# Editing a nanobody against an unannotated Actinomycetes protein

The target is an unannotated protein from an Actinomycetes bacterium, possibly a single domain of it: MQIRKLKNGAVVLDDSYNANPASMRAALETLLTFSGARRVAFCGLMAELAEPSEDHLAIALLAKQNQIELVAIETDLYGVRPINFSQARQVLAELSEGDLVLVKGSKVAGLVGLCEGL

The starting nanobody, numbered sequentially along its chain: QVQLVESGGGSVQAGGSLRLSCAASGQTSSIYLMGWFRQAPGKEREGVAALIVSSGRTYYADSVKGRFTVSLDNAKNTVYLQMNSLKPEDTALYYCAALDKNRTKYSGFGLDFYWGQGTQVTVSA

All structures here are modeled, so read every effect on binding as a prediction, not a measurement.

## 1. Would the T104F variant outcompete the starting design?

No, it would plausibly lose. In the binder's CDR3, T104 has no steady contact, while phenylalanine reaches the target's R81. However, the binder's L111 loses its backbone hydrogen bond to target K64, which may outweigh the new packing.

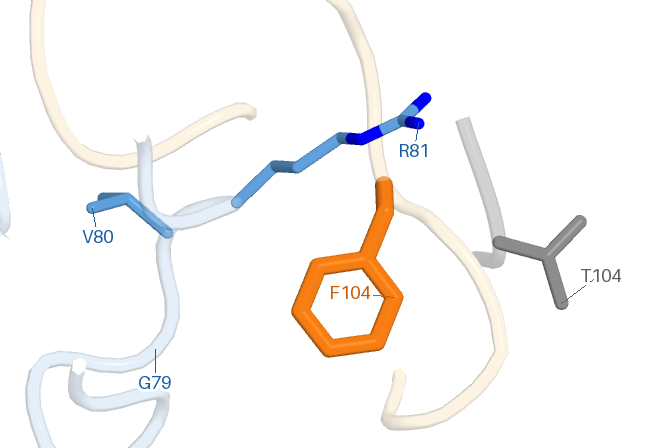
T104F near target G79, V80 and R81, with the old side chain gray, the new one orange and target residues blue. In every panel, a dashed line is a polar contact in that particular model; a bond that most other predictions lack is treated as absent in the text.

## 2. Would A50L be a gain or a loss for binding?

A large predicted loss. A50, in CDR2, rests its methyl group against L61 on a target helix. With leucine there, no reliable binding pose emerges, suggesting that the space is too tight for it.

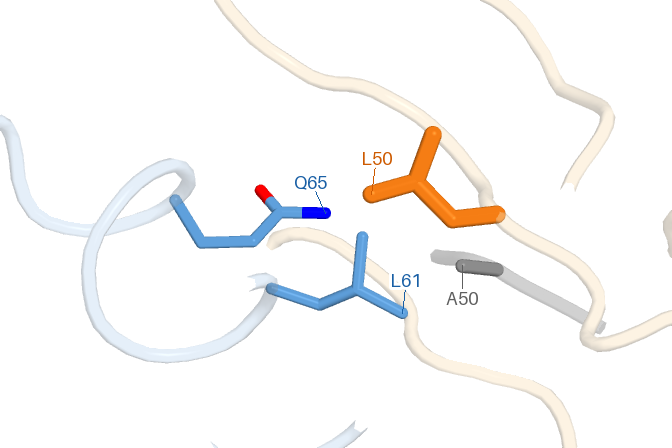
A50L beside target L61 and Q65.

## 3. What happens to binding when the binder carries A50M?

It probably deteriorates sharply. Methionine is unbranched and more flexible than leucine, yet the complex again becomes uncertain. Size seems to be the problem next to target L61.

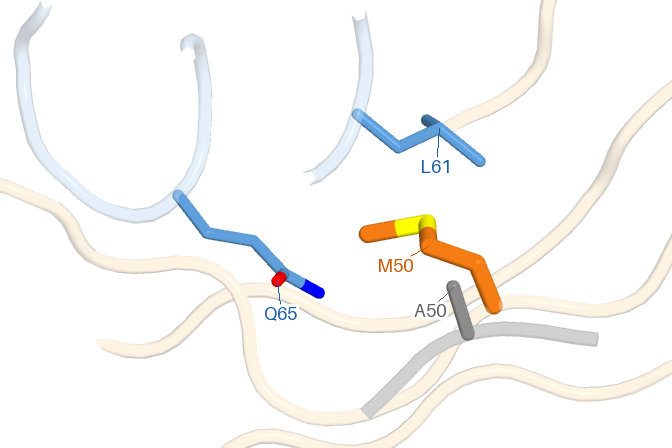
A50M beside target L61 and Q65.

## 4. Would a variant with I52L and F113V beat the starting design?

No, it would plausibly lose badly. I52 in CDR2 lies against the target's E54 and L57, and F113 in CDR3 against K64. One edit moves a branch point and the other removes a broad ring. Either could loosen the fit, but the model offers no dependable pose to examine.

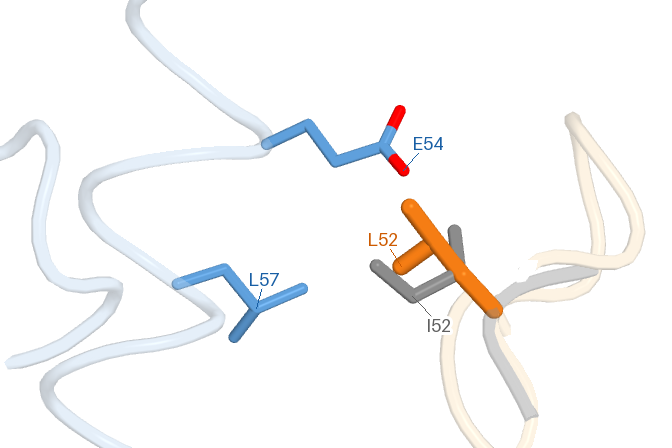
I52L near target E54 and L57, overlaid on the earlier pose.

## 5. Is Y106K a gain or a loss?

A predicted loss. The CDR3 tyrosine packs against the target's R81, whereas lysine finds no lasting partner. Aromatic rings pair well with arginine, and a second positive charge is likely a poor substitute.

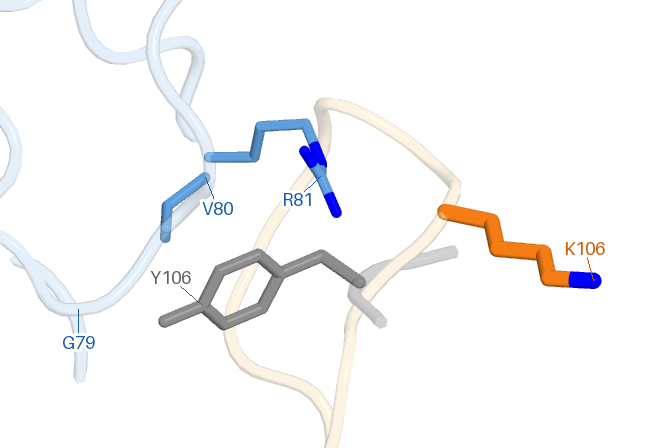
Y106K near target G79, V80 and R81.

## 6. How does binding respond to S55D with F113L?

It probably falls steeply, and the pose becomes unreliable. S55 in CDR2 hydrogen-bonds to the target's E54, so aspartate would put two negative charges together. F113L also takes the ring away from target K64. Either edit could be responsible.

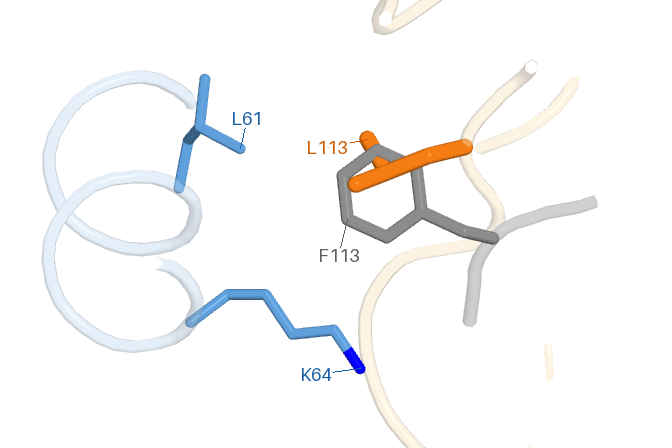
F113L beside target L61 and K64.

## 7. Would the L33R variant outcompete the starting design?

No, it would plausibly fall far behind. L33 in CDR1 makes a hydrophobic contact with the target's L57. Arginine leaves the model without a convincing complex, perhaps because its long, charged side chain is costly to bury there.

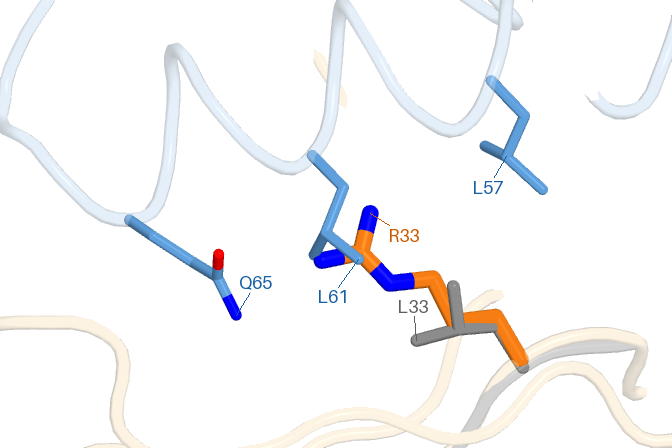
L33R near target L57, L61 and Q65, overlaid on the earlier pose.

## 8. Would Y106D with G110I help or hurt?

The pair is predicted to hurt badly, leaving no trustworthy pose. Y106D removes the ring that lies against target R81. G110, also in CDR3, forms a backbone-to-backbone hydrogen bond with L70 on a target strand. Isoleucine could crowd that close approach, though this variant cannot separate the two effects.

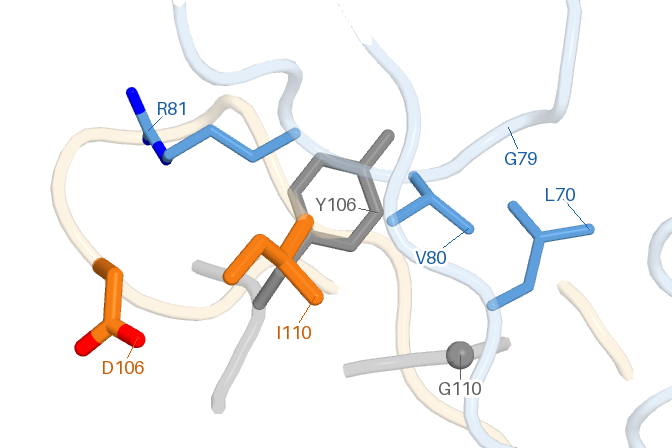
G110I and Y106D near target L70, G79, V80 and R81, overlaid on the earlier pose.

## 9. What happens to binding with L99Y?

It probably improves. L99 in CDR3 only grazes the target's L57. Tyrosine packs against both L57 and G79 and hydrogen-bonds to the G79 backbone, so its longer reach and polar tip seem to bridge a helix and a loop. Although the binder's I52 loses contact with L57, this variant becomes the current lead.

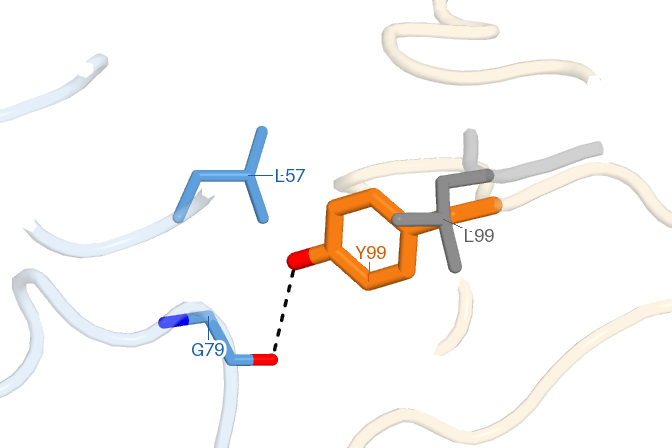
L99Y with target L57 and G79.

## 10. Would adding S29F and T104S beat the current lead?

Plausibly not; the two look evenly matched. Neither position 29 in CDR1 nor 104 in CDR3 holds a steady contact with the target, before or after. Neither edit is kept.

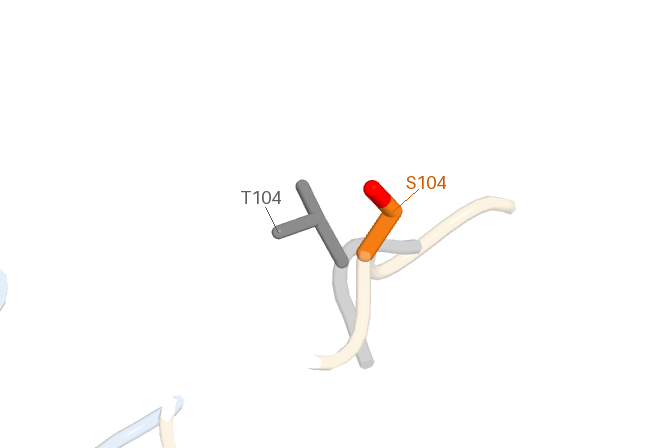
T104S, with no target residue close enough to draw.

## 11. Are F109H and L111Y together a gain or a loss?

A heavy predicted loss, with no dependable pose. In CDR3, F109 packs against the target's E69, V71 and V91. L111 nestles among target L57, A60, L61 and G79, and makes a backbone hydrogen bond to K64. Histidine may be too polar for the first site, or tyrosine too bulky for the second.

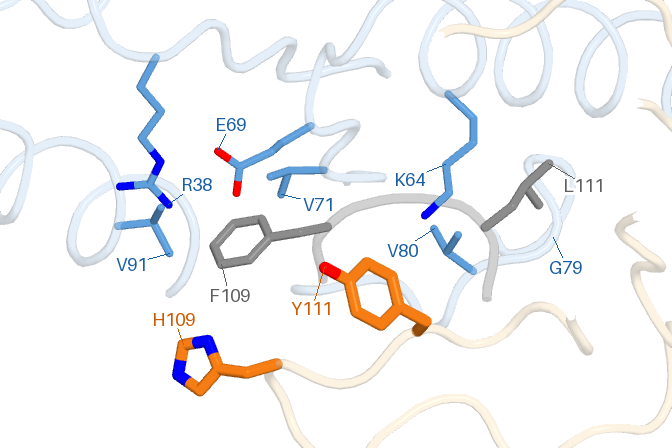
L111Y and F109H near target K64, E69, V71, G79 and V91, overlaid on the earlier pose.

## 12. What happens when the binder carries A50F and F109S?

Binding probably worsens greatly. F50 still touches target L61, but S109 gives up the phenylalanine's packing and makes a backbone hydrogen bond to target K64.

Elsewhere, the binder's framework residues F37 and G47 lose their hold on target Q65, and G110 loses its hydrogen bond to target L70. The binder appears to have shifted, perhaps pushed by the bulk at 50 or released by the missing ring at 109.

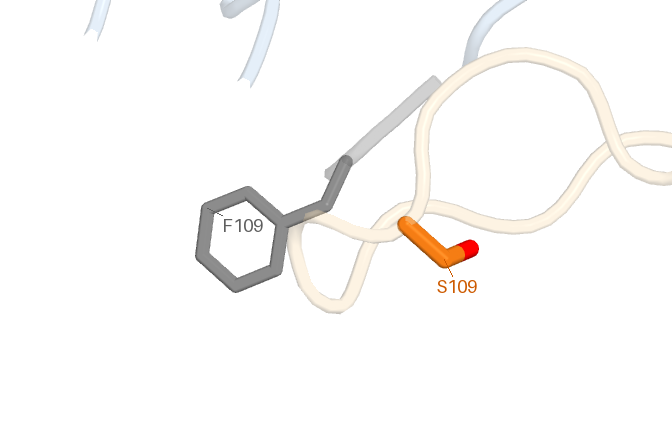
F109S, with the old binder overlaid on the new pose and no target residue close enough to draw.

## 13. Would a variant with L33I and Y99R outcompete the current lead?

No, it would plausibly lose by a wide margin. L33 now contacts the target's L57 and L61, and isoleucine changes its shape. Arginine replaces the tyrosine bridging target L57 and G79, bringing charge to a largely nonpolar patch. No credible pose results, and neither edit can be singled out.

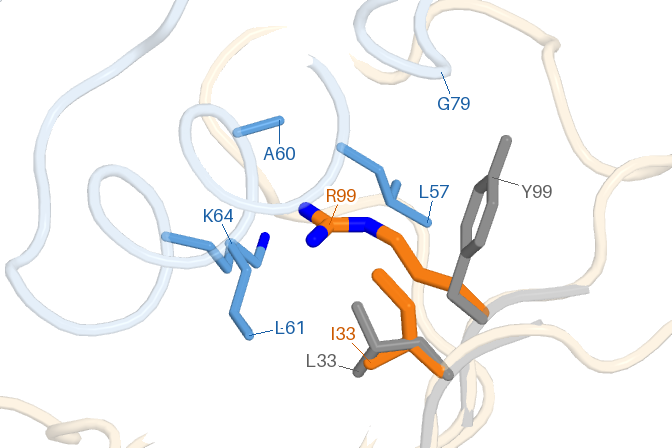
Y99R and L33I near target L57, L61 and G79, overlaid on the earlier pose.

## 14. Would Y59R be a gain or a loss?

A large predicted loss. Y59 in CDR2 lies against the target's A58 and L61. Arginine keeps L61 and reaches target L62 and Q65, but leaves A58. The contacts alone don't explain so big a drop, though a flat ring may cover this helix better than a flexible, charged chain.

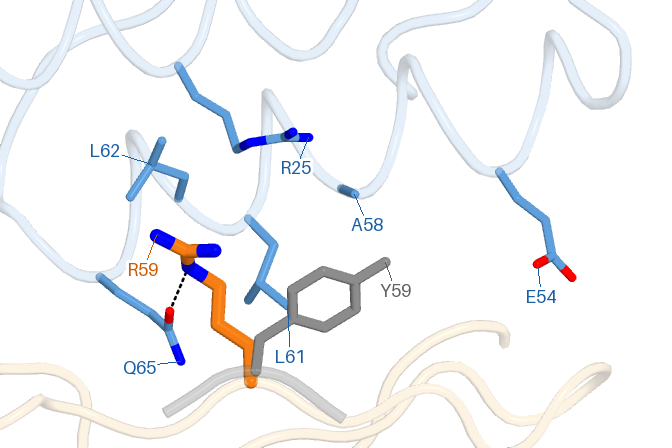
Y59R near target A58, L61, L62 and Q65.

## 15. What does T104S do on its own?

Binding probably stays level. Neither threonine nor serine engages the target steadily from this CDR3 position, so the missing methyl group seems unimportant. The current lead stands.

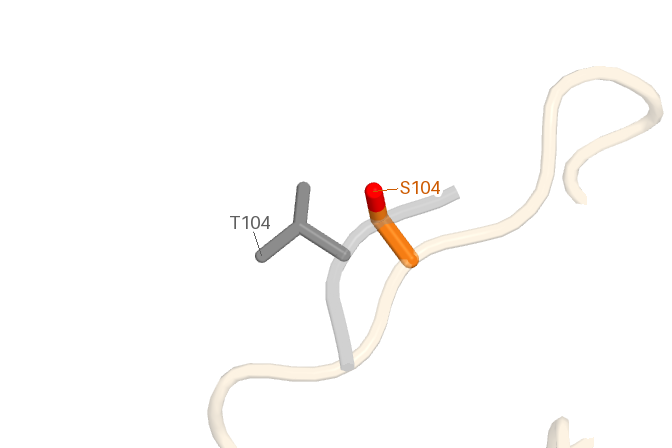
T104S, with no target residue near enough to show.

## 16. Would Y32W with G110K overtake the current lead?

No, it would plausibly trail far behind, with an uncertain pose. Y32 in CDR1 only brushes target L57, and tryptophan adds bulk there. Lysine may obstruct the backbone pairing between G110 and target L70. Both replacements of this glycine fare poorly, though each comes with a second edit.

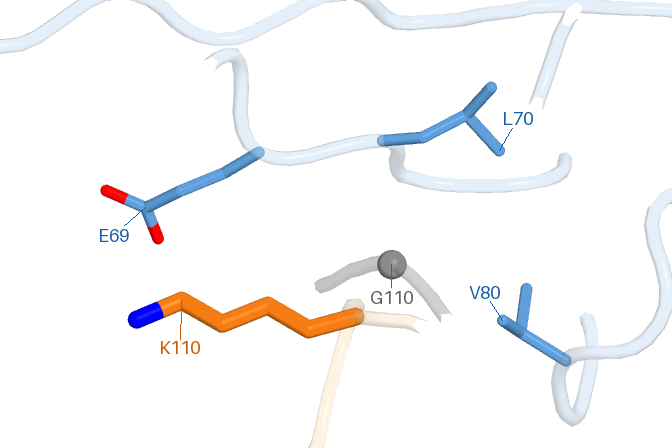
G110K near target E69, L70 and V80.

## 17. Would N102D with G108I be a gain or a loss?

A predicted gain. Neither CDR3 position has a steady contact beforehand, and D102 still has none. I108, however, packs against the target's R81 and I83, while the neighboring binder residue S107 gains a backbone-to-backbone hydrogen bond with R81.

Isoleucine's nonpolar bulk suits I83 and the hydrocarbon stem of R81, making it the likelier contributor, though it is never tested alone. Both edits join L99Y in the current lead.

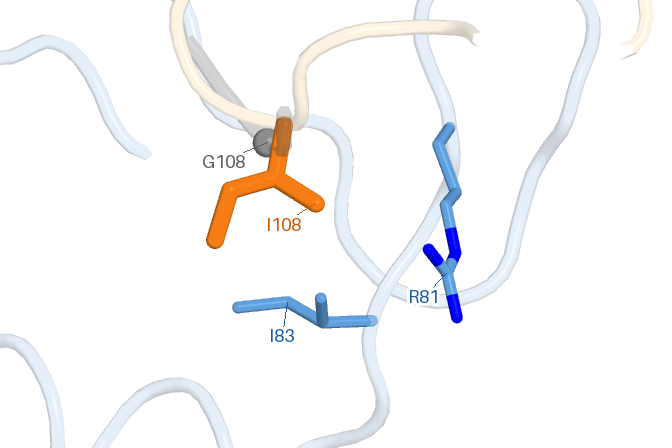
G108I with target R81 and I83.

## 18. What happens to binding with Y99D and I108V?

It probably deteriorates severely, and no reliable pose remains. Aspartate is short and charged, ill suited to replace tyrosine against target L57 and G79. Valine trims the side chain lying against target R81 and I83. The first change is chemically more drastic, but their shares are unknown.

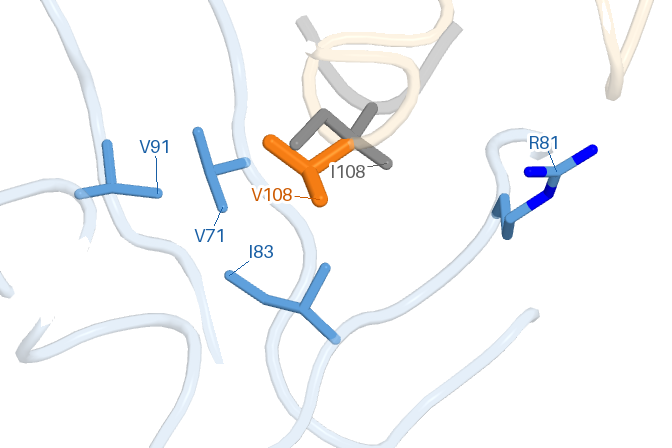
I108V near target V71, R81, I83 and V91.

## What this target wants from a binder

The best design is variant 17, carrying L99Y, N102D and G108I. It has a confidently modeled interface and is predicted to bind far better than the starting design.

Its sequence: QVQLVESGGGSVQAGGSLRLSCAASGQTSSIYLMGWFRQAPGKEREGVAALIVSSGRTYYADSVKGRFTVSLDNAKNTVYLQMNSLKPEDTALYYCAAYDKDRTKYSIFGLDFYWGQGTQVTVSA

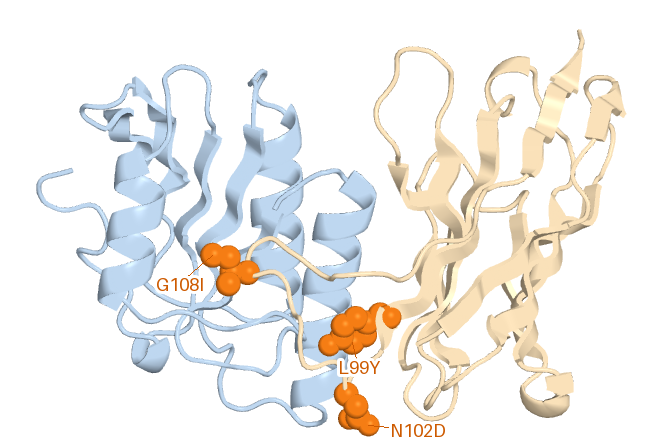
The final complex, with the target pale blue, the binder pale orange and side chains that differ from the start as orange spheres.

The predictions favor close, mostly hydrophobic packing on the target helix around L57 and L61. On the binder, that means leucines at 33 and 111, a small alanine at 50, and tyrosines at 59 and 99, the latter also bonding to the target's G79 backbone.

Next to that helix, the favored CDR3 has isoleucine at 108 against target R81 and I83, phenylalanine at 109 against V71 and V91, and phenylalanine at 113 against K64. S107 and G110 pair their backbones with the target's. Support for these side chains comes from paired edits, so it is less certain.

Around the edges, the binder's I52, S55 and R57 meet target E54 through packing, a hydrogen bond and a salt bridge. Framework residues F37, E44, R45 and G47 hold the target's K64, Q65 and Q67.

The predictions argue against bulk at binder positions 50 and 104, arginine at 33 or 59 and, more tentatively, charge at 99 or 106 and a large side chain at 110. They favor extending CDR3's packing while preserving its backbone hydrogen bonds.